# Reading a minibinder's interface with a PUM-HD protein

Let's begin with a phenylalanine. It sits on a helix of our target, a PUM-HD domain-containing protein, and its aromatic ring stands out in a site made largely of aliphatic side chains and glutamines. Facing it is a minibinder of 65 residues.

Here is the target: MTLQHVLEHGEPHERSAIITMLTGQIVQMSQQKFASNVIEKCLTFGTPAERQMLVNEMLGSTDENDPLQVMMKDQFANYVVQKLLETCDDQQLELILNRIKVHLNALKKYTYGKHIVARVEKLVAAGERRISILTPHPAQMA

And here is the starting binder: NREAYEGLTPSELAILLLAMTEEDVRENRAFIRELVRMIAEAVEREGTAEARRALRIVRRIFRGV

The predicted pose of the binder on its target:
Amino acid sequence: MTLQHVLEHGEPHERSAIITMLTGQIVQMSQQKFASNVIEKCLTFGTPAERQMLVNEMLGSTDENDPLQVMMKDQFANYVVQKLLETCDDQQLELILNRIKVHLNALKKYTYGKHIVARVEKLVAAGERRISILTPHPAQMA
Amino acid sequence: NREAYEGLTPSELAILLLAMTEEDVRENRAFIRELVRMIAEAVEREGTAEARRALRIVRRIFRGV
């Protein structure tokens, strides 16, 4: 029995126990080969409240390090950010995209960051398209 | 053989091991042995309840590795 199996096929209380165990370690575990897959499954199979906890850790405190910036640069955690953008609700998505856009501007000042910025811009574009789909508007001014 | 793991607590090292699928376990025996050894070293160095619990869990689960 593995954490990934329990998150996907286990009982709700078993799944919640795993997600609770990971509390406070989300950003660090997202940067690890095998544990990053567990975090992706937490995003997919967690309850709305559990997903909100994951979002809060990834947004972090604005007064110190910015976990999203660290995660976007990481070989494993960047895929967790992609999963985050695919699974969050509209309110969460707005917060995440606003935070990511702040970092894109900062990263553009450094030559070595361009490849990371391009990947993040694809994530942002994909997330904004989802918002448009979820809130269809009669886009006609008339 | 990964300096990326040297800063992790025994509980975090156990989480990494538990995150592996059955296929991962079959393909990464040296990695498992190394992480279990790191947890065992933490028990000898610090002797915390956390470290002892982590070691007990991983030794039981990965007994044949």

That ring is the target's Phe34. We take the variants in turn and compare each with the template, meaning the best design so far. Every structure and outcome here is computed, and none has been confirmed by experiment.

## 1. Y5Q

The binder's Tyr5 sits in a loop and rests against target Gln32. Swapped into the template, Y5Q is predicted to impair binding. The binder can no longer be placed reliably, so we can only infer that glutamine is a poor substitute for the broad ring.

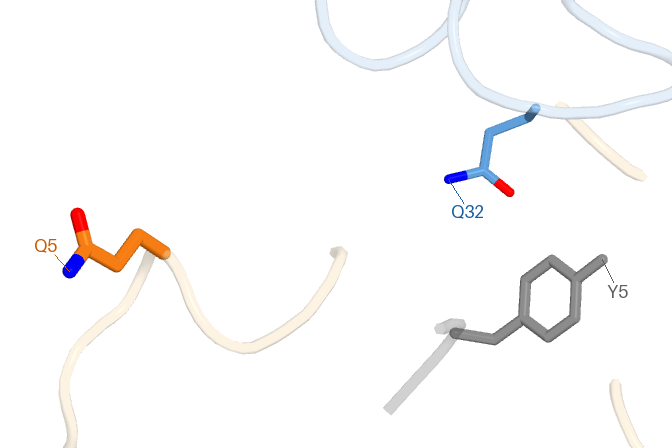
Y5Q laid onto the template's pose near target Gln32, with the old side chain gray, the new one orange and target residues blue. These views use one predicted model apiece and draw its polar contacts as dashes; only those that persist from model to model count as bonds in the text.

## 2. A19L

Ala19, in the binder's first helix, touches target Phe34 and Ala35 and hydrogen-bonds through its backbone to Gln4. The A19L variant is predicted to bind more weakly than the template. Its position is uncertain, but leucine may simply be too large here.

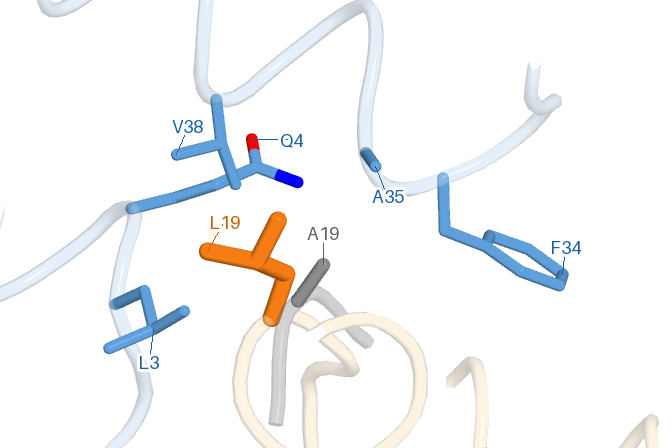
A19L laid onto the template's pose, among target Leu3, Gln4, Phe34, Ala35 and Val38.

## 3. I15T

On the same helix, Ile15 lies against target Leu22 and Met29. With I15T, the binder is expected to bind about as strongly as the template. Threonine only grazes target Leu3, Met21, Leu22 and Met29, while binder Leu16 gains contact with Met29, perhaps compensating. The template keeps isoleucine.

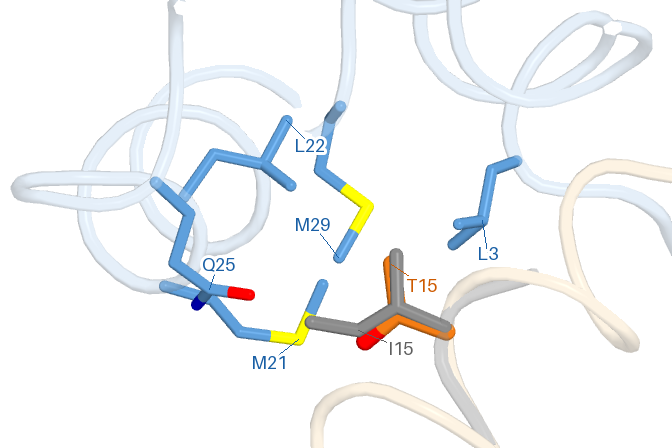
I15T beside target Leu3, Met21, Leu22, Gln25 and Met29.

## 4. A19V+M20R

Binder Ala19 and the loop residue Met20 both touch target Phe34. Introducing A19V+M20R lowers predicted binding, and no dependable pose emerges. Either extra bulk or a new charge beside the ring could be responsible.

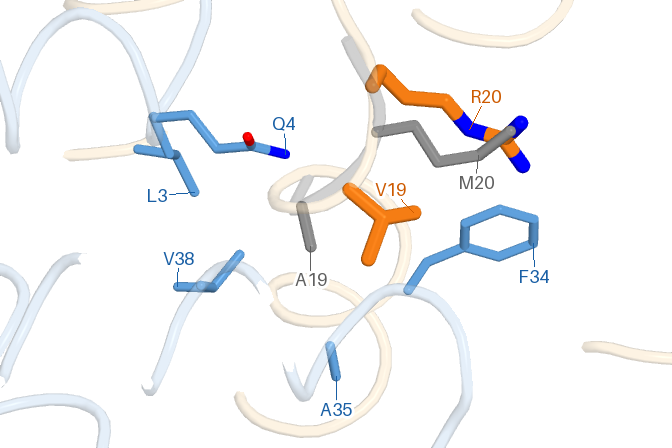
A19V+M20R with target Leu3, Gln4, Phe34, Ala35 and Val38.

## 5. L16M+N28I

The binder's helical Leu16 leans on target Gln32, while its loop residue Asn28 brushes Phe34. In this model, L16M+N28I appears to leave the binder worse at binding. The new contacts are unresolved, so we cannot say why or single out either change.

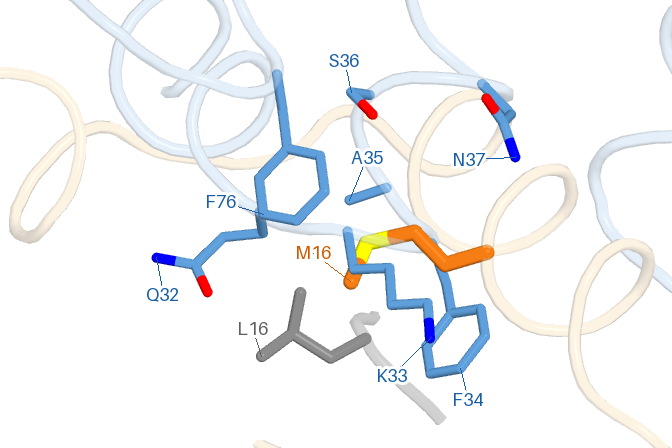
L16M laid onto the template's pose, near target residues including Gln32, Phe34 and Ala35.

## 6. M20F

Now binder Met20, which lies against target Phe34, changes alone. Placed in the template, M20F impairs modelled binding and leaves the placement in doubt. Aromatic rings can pair well, but this spot may need methionine's flexibility.

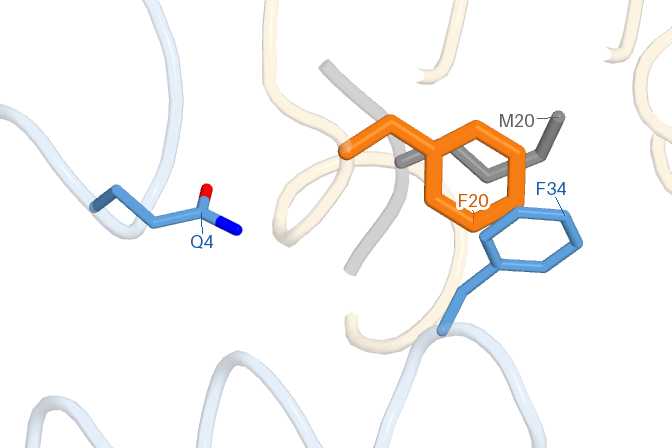
M20F beside target Gln4 and Phe34.

## 7. Y5F+E12I

Binder Tyr5 meets target Gln32, and Glu12, on the first helix, meets target Met29. The Y5F+E12I variant is expected to bind more weakly than the template. There is no trustworthy pose to inspect. Both changes remove polar groups, and either loss might matter.

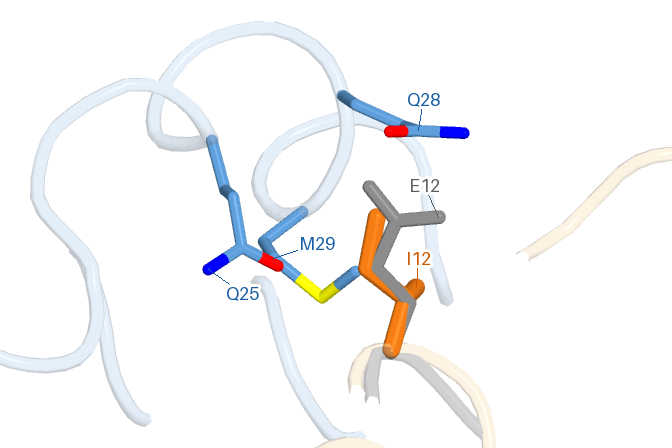
E12I laid onto the template's pose, facing target Gln25, Gln28 and Met29.

## 8. L18D

Leu18, in the binder's first helix, nestles against target Leu3, and their backbones share a hydrogen bond. With L18D, the binder is computed to bind more weakly than the template. It finds no clear position, plausibly because a carboxylate makes a poor neighbour for a hydrophobic leucine.

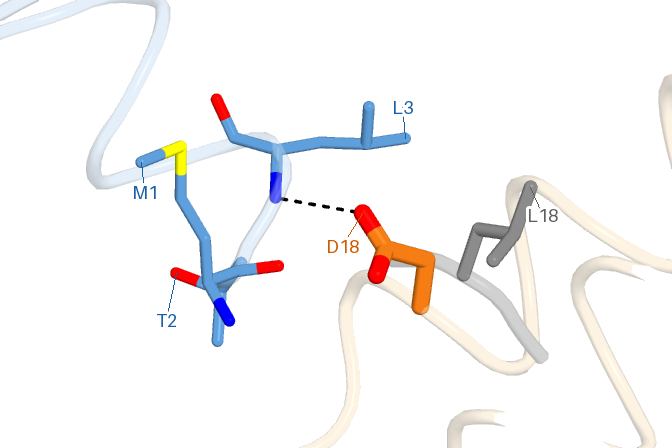
L18D beside target Met1, Thr2 and Leu3.

## 9. Y5A+E12D

We return to binder Tyr5 and Glu12, against target Gln32 and Met29 respectively. Introducing Y5A+E12D is predicted to lower binding. The arrangement is uncertain, though either shortened side chain might fall short of its partner.

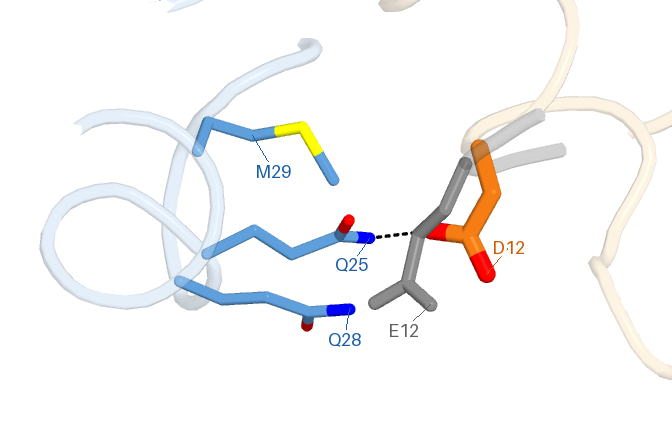
E12D with target Gln25, Gln28 and Met29.

## 10. A19I+F31L

Ala19 and Phe31 approach target Phe34 from the binder's first and third helices. As modelled, A19I+F31L makes a poorer binder, with no settled pose. Crowding at position 19 would fit the leucine and valine variants too, but losing the Phe31 ring may contribute.

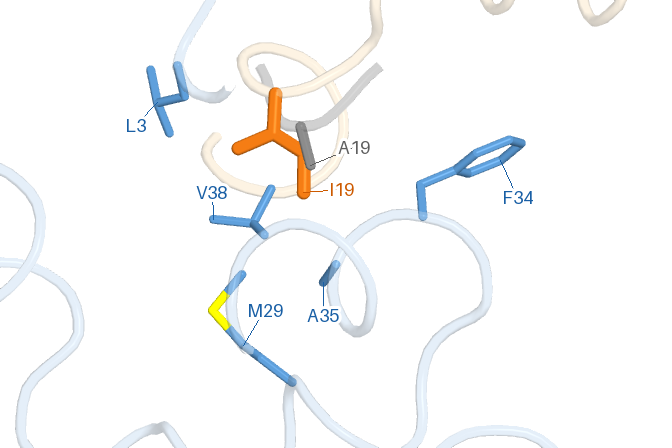
A19I among target Leu3, Met29, Phe34, Ala35 and Val38.

## 11. T21Q

The binder's loop residue Thr21 only skims target Thr2 and Gln4. Swapped into the template, T21Q impairs predicted binding. No reliable placement results, and such light contacts don't explain the loss.

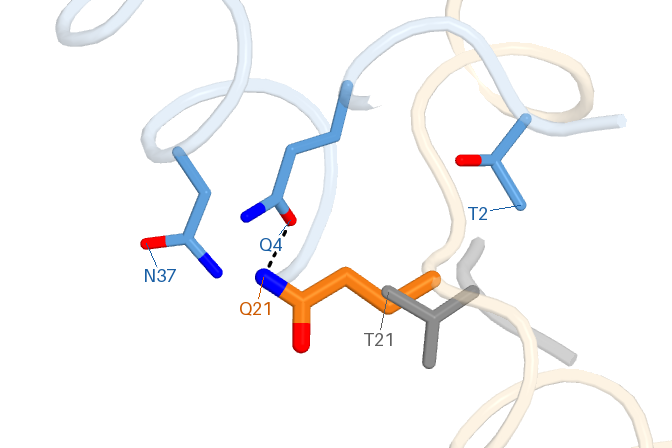
T21Q near target Thr2, Gln4 and Asn37.

## 12. L16N

Binder Leu16 presents a hydrocarbon side chain to target Gln32. The L16N variant is expected to bind more strongly than the template. Asparagine keeps that contact, while binder Ala19 loses touch with target Ala35. A small amide may suit the polar glutamine better, although no new hydrogen bond appears. We carry L16N forward.

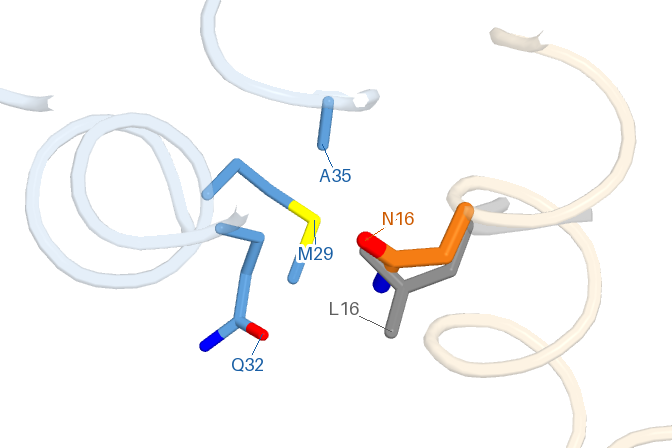
L16N with target Met29, Gln32 and Ala35.

## 13. E12Q

In this template, binder Glu12 lies against target Gln25 and Met29. With E12Q, the binder is predicted to bind far more strongly. Gln12 stays against Met29 and forms a hydrogen bond to Gln25. The likely advantage is that glutamine keeps glutamate's reach while shedding its charge and adding a hydrogen-bond donor. E12Q joins the template.

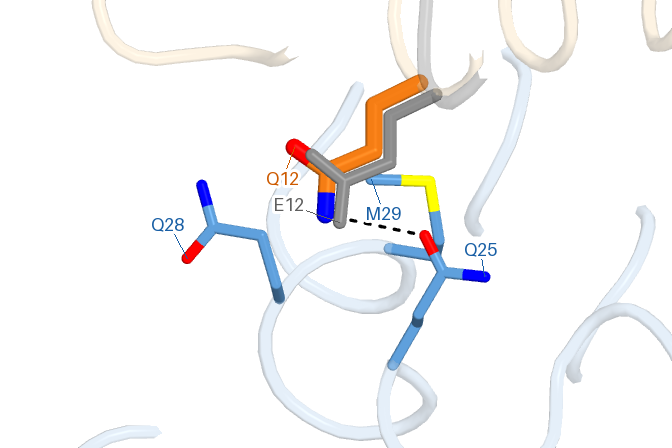
E12Q facing target Gln25, Gln28 and Met29.

## 14. Y5I+L8P

In the binder's opening loop, Tyr5 now just grazes target Gln32 and Lys33, and Leu8 rests on target Gln28. Introducing Y5I+L8P lowers computed binding. Ile5 has no lasting contact, and Pro8 only brushes Gln28 and Gln32. Binder Asn16 gains contact with target Phe34 and hydrogen bonds to the backbones of Phe34 and Ala35, but apparently these don't offset the loop's lost packing.

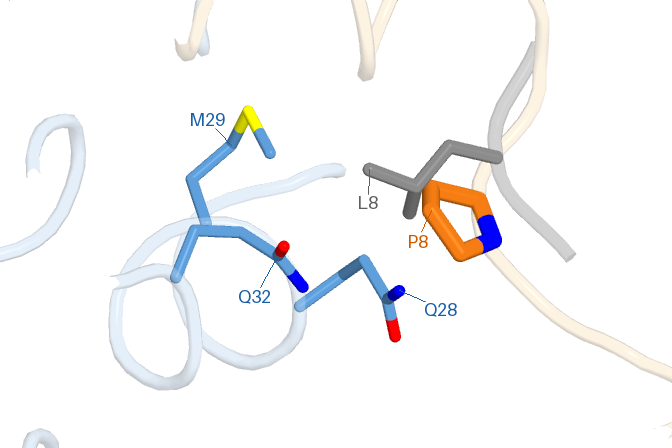
L8P near target Gln28, Met29 and Gln32.

## 15. D24V

Asp24, in the binder's second helix, sits against target Phe34. In this model, D24V leaves the binder far worse at binding. Valine makes no stable contact, and binder Leu8, Asn16 and Phe31 let go of target Gln28, Gln32 and Phe34, respectively. Such widespread losses suggest that aspartate helps hold the binder's shape or orientation.

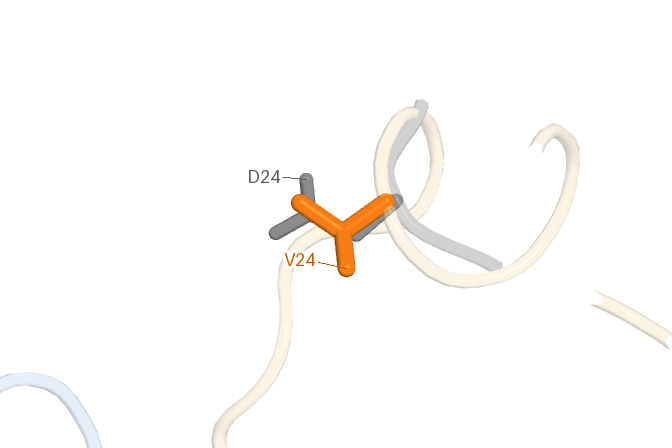
D24V, with the template laid onto the new pose and no target residue close enough to draw.

## 16. L18P

Recall that binder Leu18 holds target Leu3 through packing and a backbone hydrogen bond. Put into the template, L18P is predicted to impair binding severely. No convincing pose remains. Proline removes leucine's hydrophobic reach and probably distorts the helical backbone as well.

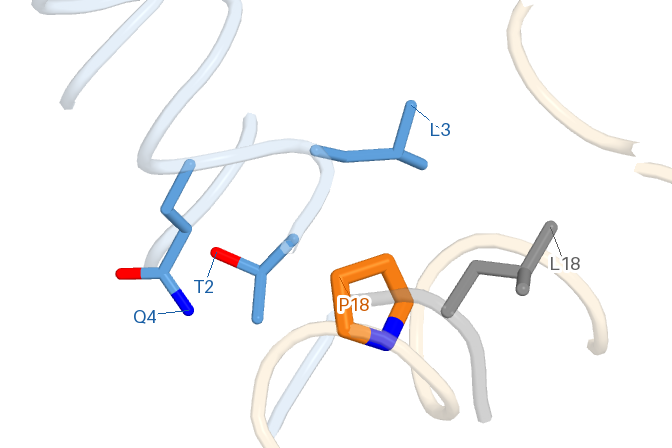
L18P beside target Thr2, Leu3 and Gln4.

## 17. G64A

Gly64, in the binder's tail, has no persistent contact with the target. The G64A variant has predicted binding on par with the template. Alanine also stays clear, which probably explains the result, though binder Gln12 picks up packing against target Gln25. The template keeps glycine.

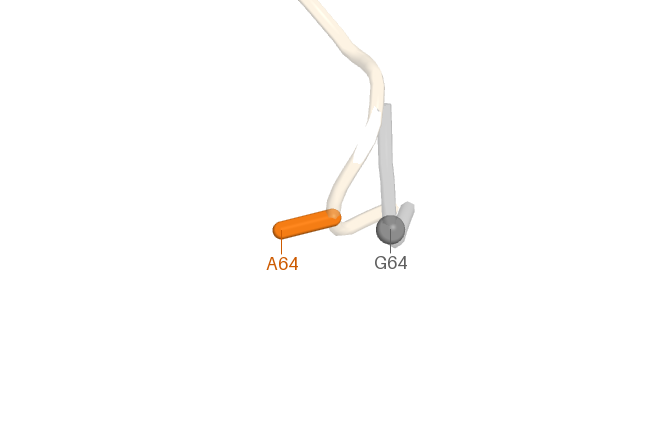
G64A, with no target residue near enough to draw.

## 18. V25R+I61E

Val25 and Ile61, in the binder's second and fourth helices, have no regular partner on the target. With V25R+I61E, the binder is computed to bind more strongly than the template. Both new residues hydrogen-bond to the backbone of target Met1, and binder Gln12 adds packing against target Gln25. Securing the target's chain end may be what helps, but we cannot divide the credit. Both changes are kept.

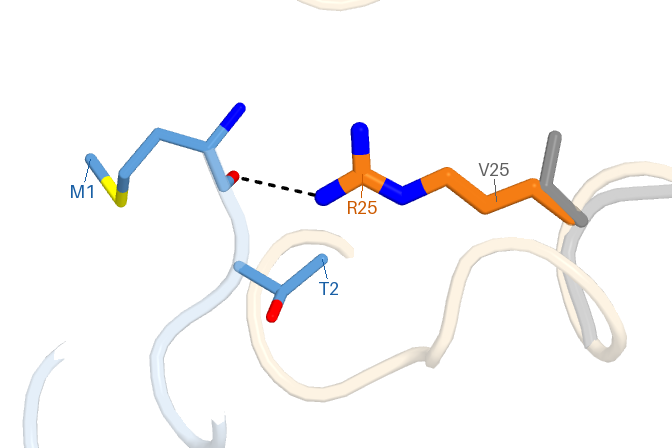
V25R beside target Met1 and Thr2.

## What this target wants

The best design overall carries E12Q+L16N+V25R+I61E. It is predicted to bind far better than the start, with a confidently modelled interface.

Here is its sequence: NREAYEGLTPSQLAINLLAMTEEDRRENRAFIRELVRMIAEAVEREGTAEARRALRIVRREFRGV

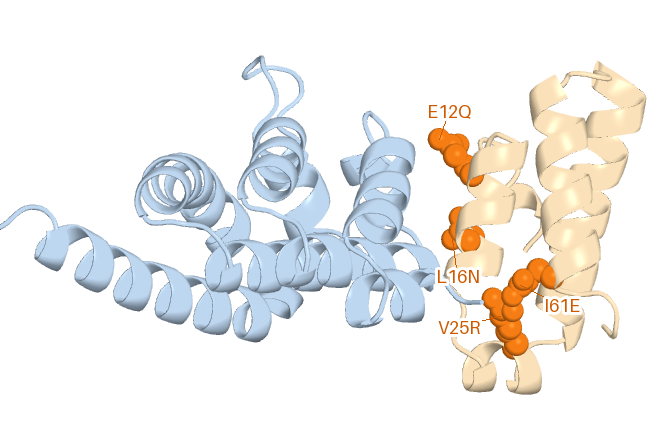
The final complex, with the target pale blue, the binder pale orange and the side chains that differ from the start as orange spheres.

The predictions favor neutral amides facing the target's glutamines. Binder Gln12 hydrogen-bonds to Gln25 and Gln28 in the final complex, and binder Asn16 rests on Gln32. Alongside them, the predictions favor leucine at binder position 18, with its backbone bonded to target Leu3. Binder Leu8 covers target Gln28, and Ile15 covers target Met21, Leu22 and Met29, although threonine is tolerated at 15. Arg25 and Glu61, taken together, add polar links to the backbone of target Met1.

Around target Phe34, the favored binder has a small Ala19, a flexible Met20 and an aspartate at 24, and it retains the Phe31 ring. Tyr5 and Thr21 seem worth keeping despite their modest contacts. For predicted binding, avoid bulk at 19, phenylalanine at 20, aspartate at 18 and, above all, proline at 18 or valine at 24.